This site on lipid A deacylase posed a problem of mixed chemistry: acidic and basic side chains lay among aromatic rings, across strands and their adjoining loops. A binder had to cover the hydrophobic surface while accommodating both kinds of charge. All structures and outcomes here are a structural model's predictions, plausible but not verified by measurement.

Target sequence: MKKLPIRTLAPLALGLCLGAASLPAAALDAIAVEGGKNDQEGSVDRFGVALKWDWGMKWWQIGDWAFGGYWEVGANYWNGDKGRYGNDSLGDFYVMPVFRYSYTGKSFVAPFVEAGVGANFYTDHTIGNRQLDLEFAFGSHVGTGIRFGEKQEYELLYRYQHQSNAGIGKDNPGINFHLVQLGYHF

Starting nanobody: QVQLQESGGGLVQAGDSLRLSCAASGRDTDFNAMGWFRQAPGKEREFVAASSVFTYYADSVKGRFTISRNNAKNTVYLQMNSLKPEDTAVYYCVARWRPRGILRGGDDPDLYWGQGTQVTVSS

Computed backbone of the complex, before any changes:
Amino acid sequence: MKKLPIRTLAPLALGLCLGAASLPAAALDAIAVEGGKNDQEGSVDRFGVALKWDWGMKWWQIGDWAFGGYWEVGANYWNGDKGRYGNDSLGDFYVMPVFRYSYTGKSFVAPFVEAGVGANFYTDHTIGNRQLDLEFAFGSHVGTGIRFGEKQEYELLYRYQHQSNAGIGKDNPGINFHLVQLGYHF
Amino acid sequence: QVQLQESGGGLVQAGDSLRLSCAASGRDTDFNAMGWFRQAPGKEREFVAASSVFTYYADSVKGRFTISRNNAKNTVYLQMNSLKPEDTAVYYCVARWRPRGILRGGDDPDLYWGQGTQVTVSS
Repeated sequence: MKKLPIRTLAPLALGLCLGAASLPAAALDAIAVEGGKNDQEGSVDRFGVALKWDWGMKWWQIGDWAFGGYWEVGANYWNGDKGRYGNDSLGDFYVMPVFRYSYTGKSFVAPFVEAGVGANFYTDHTIGNRQLDLEFAFGSHVGTGIRFGEKQEYELLYRYQHQSNAGIGKDNPGINFHLVQLGYHF
Repeated sequence: QVQLQESGGGLVQAGDSLRLSCAASGRDTDFNAMGWFRQAPGKEREFVAASSVFTYYADSVKGRFTISRNNAKNTVYLQMNSLKPEDTAVYYCVARWRPRGILRGGDDPDLYWGQGTQVTVSS
């Protein structure tokens, strides 16, 4: 069992926790469950939950479409093989701003596209044959989906997401995921 | 199509109470959220309170104002206690058909707005 340097990671983890804790608790806008799978050799499945806080603004209205955004905080459990490093699981906690371009009209189905970049904190630095180098990574994604229902209260979302430490670690080529979320807006 | 009718505004003295009401009429009044914004002279509209799945208040009114909602009558109420001169504003009822959490800004295209009711608090 490898230990991270607590001194290096504690300020980053505390900073993200403090940033997430500064989100208004009374402003929770949505919850979601998430499942996913990597697209590379060495199978990693993941499952998790997300909480979302909408920024409350719509920018750049063009016809029935507008930009908006939200904060997402989430936690995922990864399941893989023990592999070369003997670890077959880890936790992945993240905070991410997301920009979304959405259909704004009244309809049963409202499509959108989105992109986001955030910070991820791992509970371990290996999984299967993968070396993550650090227990920190950036996660970036593009995604598309729909809000649907009588009040568009449900959400189905697909993401293609890349997670890496952006060259901060020596030999971390990153990991890519196909992700699906099913969400509910309050 | 949808109309929001405010009532209950007026002139009161500091420390007094008022209760605002807003009734929704028209088609499709099954709103996700109803609430209140206010605009003081020379200031931007600001959020006051909202009722949806959760109840939300601006920090400046928390503990003094109470929002409540009667869905059978499509009506939202704002009980304003311990009024201060700083509470003087036009109070606007709002409603939102689509869930998006709390009401935060006045440029949300999903909002329906009332015409406003004046509340004046003299010192």

Numbering runs sequentially along each chain, without an antibody scheme. The nanobody initially engaged mainly through CDR3, with help from CDR1 and CDR2. Each design was made from the parent sequence, meaning the best one at that point.

## Design 1: D30N/R104G

Binder D30 in CDR1 had formed a salt bridge with target K151, and R104 in CDR3 had hydrogen-bonded to the target's D54 backbone. The variant showed improved predicted binding and became the parent sequence.

N30 packed against target K151, while G104 only grazed target G56, M57 and K58. In a shifted pose, binder R98 gained hydrogen bonds to the target's T104 and G105 backbone, although binder I102 and P109 lost their packing. Removing a bulky cation near target K58 may have let CDR3 resettle, but neither change was tested alone.

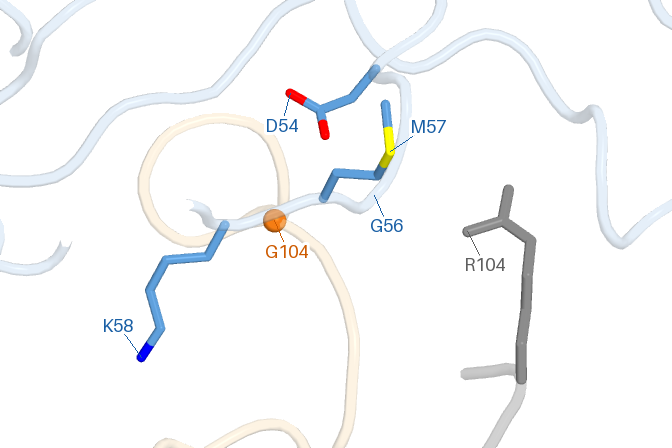
R104G near target D54, G56, M57 and K58, with the old binder laid onto the new pose (old side chain gray, new orange, target blue). Throughout, dashed lines are the polar contacts of just the one model drawn; the description keeps to bonds found in a majority of the models.

## Design 2: F31P/G104A

Binder F31 in CDR1 had brushed target K151, and G104 had lain lightly against target G56 to K58. With these changes, the binder was expected to grip far more loosely than the parent sequence.

No reliable pose emerged. Proline may have distorted CDR1, or alanine restricted CDR3, but the faint original contacts did not explain the loss.

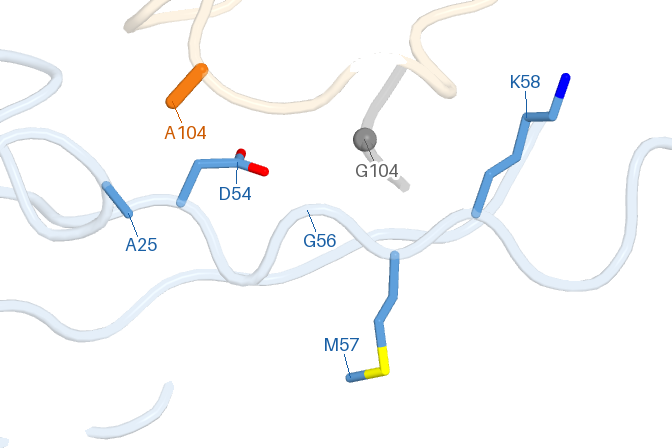
G104A overlaid on the earlier pose, near target D54, G56, M57 and K58.

## Design 3: W97E/G101T

In CDR3, W97 had packed against target K106, K151 and Q152, while G101 had skimmed target D54. Together, the changes made predicted binding much worse.

The binder could not be placed with confidence. Glutamate might seem suited to two lysines, but it probably could not replace a broad ring against their aliphatic stems. Threonine may also have crowded the loop.

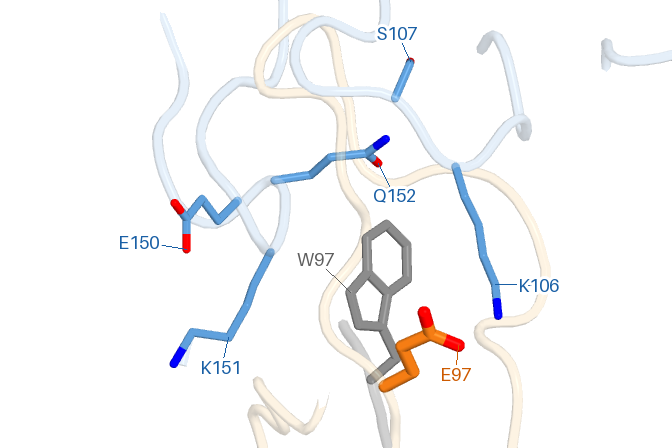
W97E overlaid on the earlier pose, beside target K106, K151 and Q152.

## Design 4: Y56R/Y112M

Binder Y56 in CDR2 had rested on target A27, and Y112 in CDR3 had hydrogen-bonded to target K106. Against the parent sequence, this variant ranked lower for computed binding.

R56 packed against target A26 instead, M112 made no lasting contact, and the shifted pose gave binder G101 a backbone hydrogen bond to target D29. That gain apparently did not offset replacing the tyrosines.

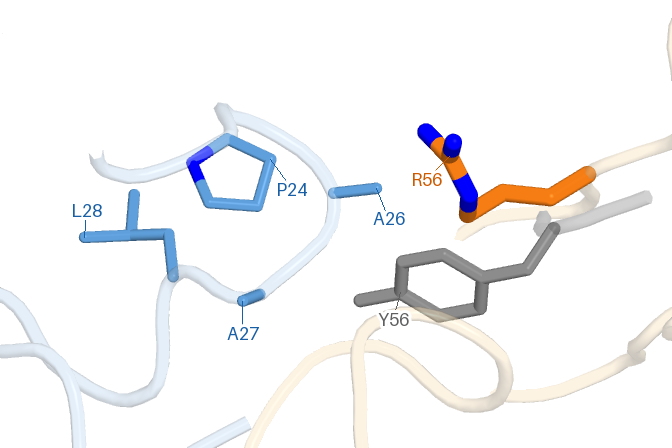
Y56R beside target P24, A26, A27 and L28.

## Design 5: G104E/Y112G

Binder G104 had made glancing contact with target G56 to K58, and Y112 had bonded to target K106. The variant showed greatly reduced binding in the model.

There was no dependable pose to inspect. Glutamate may have been repelled by nearby target D54, and glycine may have loosened the base of CDR3.

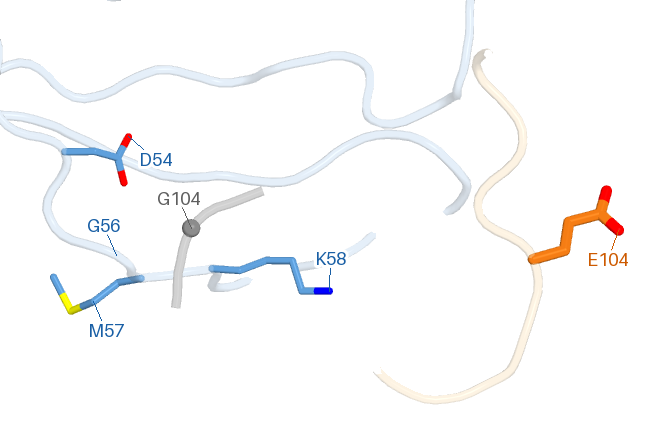
G104E overlaid on the earlier pose, near target D54 and K58.

## Design 6: F54Y/D110E

Binder F54 in CDR2 had packed against target F186, while D110 in CDR3 had just reached target K106. Once both were changed, the predicted grip was far looser than that of the parent sequence.

Although both changes were conservative, no convincing pose remained. The added hydroxyl might have suited the hydrophobic contact poorly, but its effect could not be separated from that of the longer acid.

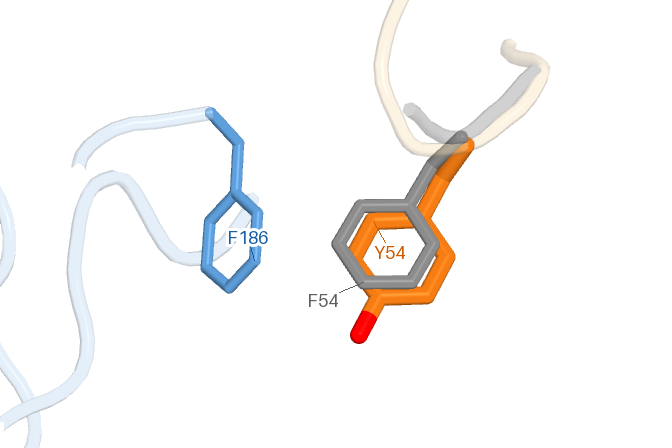
F54Y overlaid on the earlier pose, next to target F186.

## Design 7: P99W/D110Q

Binder P99 in CDR3 had nestled among target K151, E153, H185 and F186, and D110 had grazed target K106. The pair made the binder's computed binding much worse.

Its placement was uncertain. Tryptophan was plausibly too large for the proline's niche, and it also lacked proline's backbone constraint.

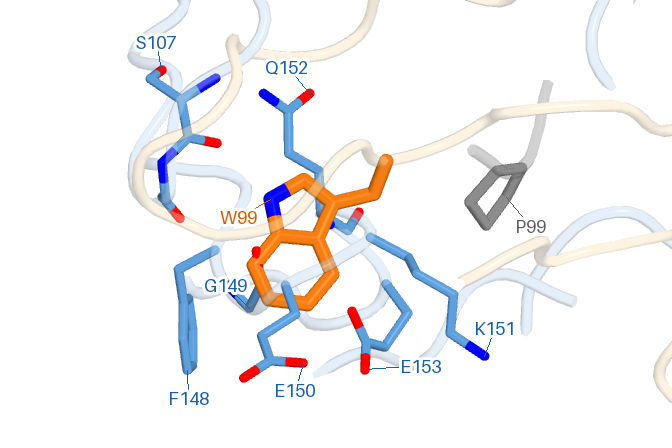
P99W overlaid on the earlier pose, near target K151, Q152 and E153.

## Design 8: W97Y/R98T/I102Q

Binder W97 had lain against target K106, K151 and Q152. Binder R98 had also packed against the latter two, hydrogen-bonding to target Q152 and the T104 and G105 backbone. Binder I102 had brushed target S102. Compared with the parent sequence, the variant ranked far lower for predicted binding.

No trustworthy pose resulted. Threonine was probably too short to reproduce arginine's hydrogen bonds, though any of the changes could have contributed.

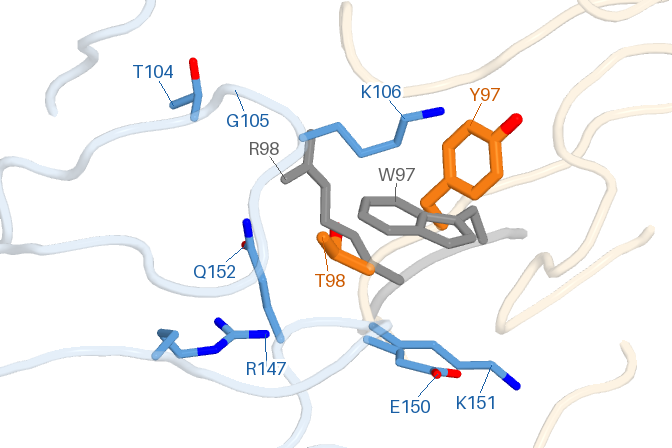
W97Y/R98T with target T104, G105, K106, K151 and Q152.

## Design 9: G106A/P109S

Neither G106 nor P109 in the binder's CDR3 had held a steady target contact. The variant showed improved modelled binding and became the parent sequence.

A106 only skimmed target G56, and S109 made no persistent contact. However, the pose shifted, and binder I102 now packed against target Y70, R100 and H185. The benefit was probably indirect, arising from altered backbone preferences that repositioned the loop.

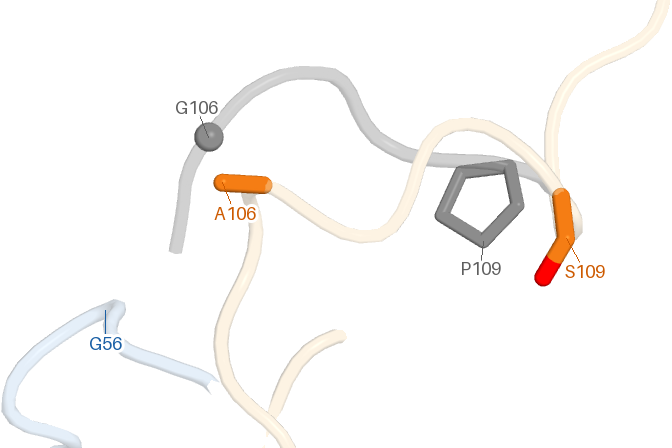
G106A/P109S with target G56.

## Design 10: N30D/W97F/G101H

Binder N30 had hydrogen-bonded to target E150 and packed against K151. Binder W97 had covered target K106, K151 and Q152, while G101 had lightly touched target D29, D54, R147 and H185. With these changes, the expected grip was much weaker than that of the parent sequence.

The model found no confident placement. Histidine may have overfilled the glycine's space, phenylalanine offered less surface, and aspartate, though present at the start, may have been repelled by target E150.

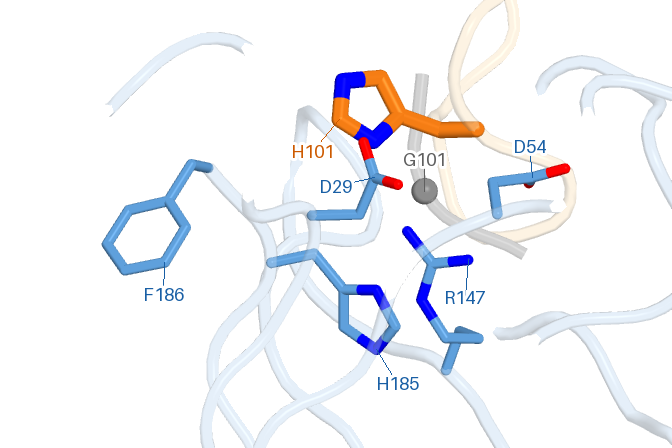
G101H among target D29, D54, R147 and H185.

## Design 11: P99D/G105T

Binder P99 had sat against target K151, E153, H185 and F186, and binder G105 had grazed target D54 and G56. These changes made predicted binding far worse.

No reliable complex emerged. Aspartate would have brought a charge beside target E153 and the F186 ring, probably an unfavorable setting, while branched threonine may have strained the loop.

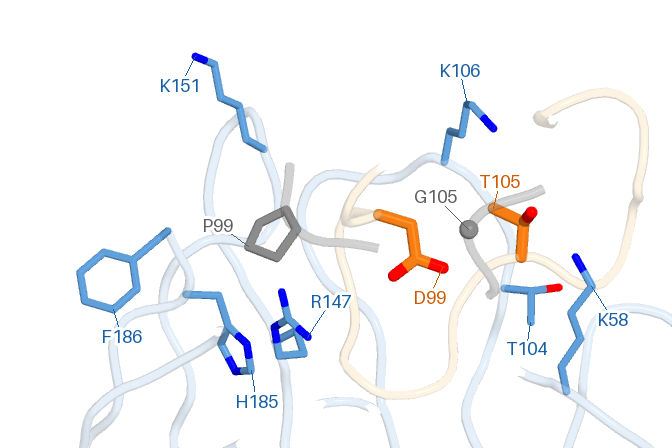
P99D/G105T with target K58, K151, H185 and F186.

## Design 12: R98P/G101P

Binder R98 had hydrogen-bonded to target Q152 and the T104 and G105 backbone, while binder G101 had brushed target D29, D54, R147 and H185. Benchmarked against the parent sequence, the variant ranked far lower for computed binding.

The pose was unresolved. Proline could not donate arginine's hydrogen bonds, and two more prolines around binder P99 likely distorted CDR3.

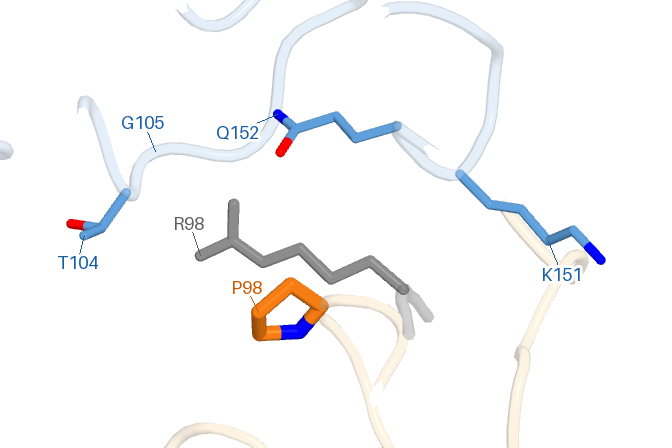
R98P beside target T104, G105, K151 and Q152.

## Design 13: V53L/I102D/G104F

Binder V53 in CDR2 had packed against target F186, and I102 against target Y70, R100 and H185. The backbones of binder I102 and G104 had both hydrogen-bonded to target D54. The variant showed reduced predicted binding.

None of the new residues kept a steady contact. As the pose shifted, binder F54 left target F186 and binder R100 lost its salt bridge to target D29. Gains at binder R98, G101 and S109 apparently did not compensate. Aspartate near target D54 was one plausible cause.

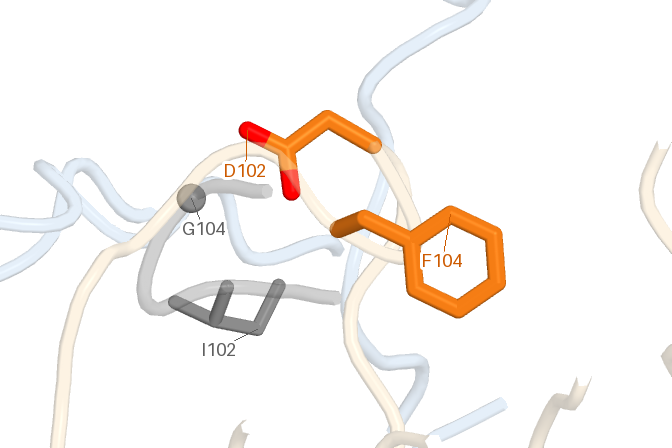
I102D/G104F with the old binder laid onto the new pose and no target residue close enough to draw.

## Design 14: I102Y/D107L/Y112A

Binder I102 had packed against target Y70, R100 and H185, with a backbone bond to target D54. Further along CDR3, D107 had formed a salt bridge with target K58, and Y112 a hydrogen bond with target K106. Once changed, the binder was predicted to grip more tightly, and it became the parent sequence.

Y102 packed against target K52, D54, Y70, R100 and H185 and bonded backbone to backbone with target G69. L107 rested on target T104, while A112 had no stable contact. In the shifted pose, binder L103 met target A66 and the S109 backbone bonded to target K106. Broader packing probably outweighed the lost polar contacts, although no change was isolated.

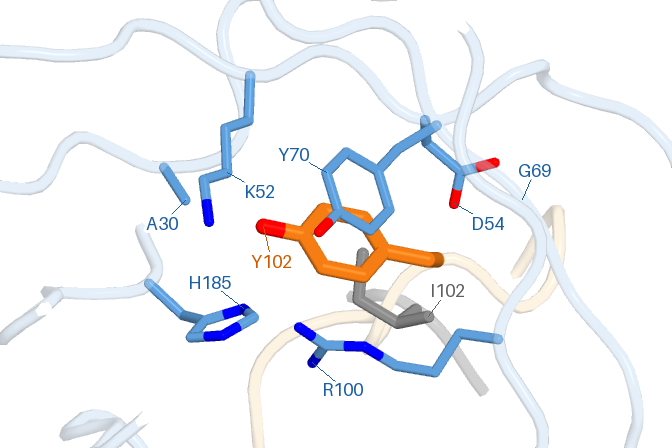
I102Y among target K52, D54, G69, Y70, R100 and H185.

## Design 15: N32W/L103F

Binder N32 in CDR1 had skimmed target K151 and F186. Binder L103 had packed against target A66 and bonded through its backbone to target D54. The changes made modelled binding much worse.

W32 packed against target K151, E153, Y184 and F186, and F103 against target A66 and S102. Yet the pose shifted, the bond to target D54 disappeared, and binder W97 lost its hydrogen bond to the target's E150 backbone. The larger rings may have gained packing at the expense of polar fit.

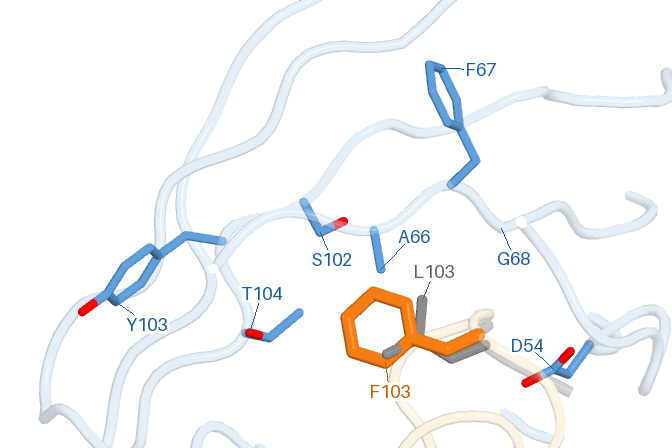
L103F near target D54, A66 and S102.

## The resulting binder

Design 14 was the best overall, carrying D30N/I102Y/R104G/G106A/D107L/P109S/Y112A. Its predicted binding was far better than that of the start, with moderate confidence in the interface.

Final sequence: QVQLQESGGGLVQAGDSLRLSCAASGRDTNFNAMGWFRQAPGKEREFVAASSVFTYYADSVKGRFTISRNNAKNTVYLQMNSLKPEDTAVYYCVARWRPRGYLGGALDSDLAWGQGTQVTVSS

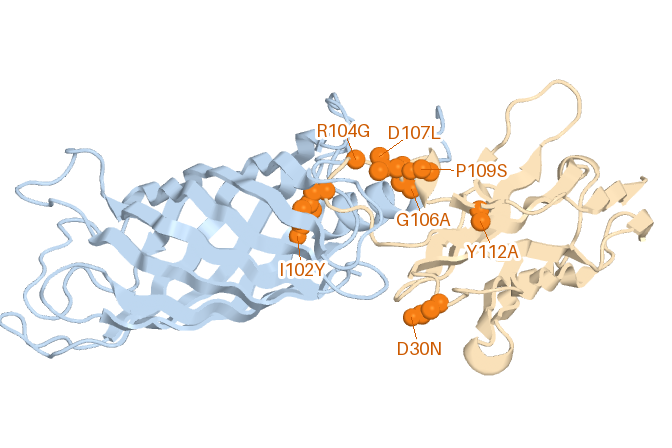
The final complex, with the target pale blue, the binder pale orange and side chains differing from the start as orange spheres.

The predictions favored an interface carried by CDR3: a broad ring at binder 97 against the target's lysines, a long hydrogen-bond donor at 98, compact proline at 99, and arginine at 100 opposite target D29. They also favored keeping glycine at binder 101, with tyrosine at 102, leucine at 103 and 107, and glycine at 104. Hydrophobic binder V53 and F54 covered target F186, whereas the Y112 hydrogen bond was dispensable in the final context.

Because changes always came in groups, these preferences remained inferences. The predictions argued against disturbing binder 97 to 99 or 101, placing acids near target D54 or E153, and adding bulk at the cost of backbone hydrogen bonds.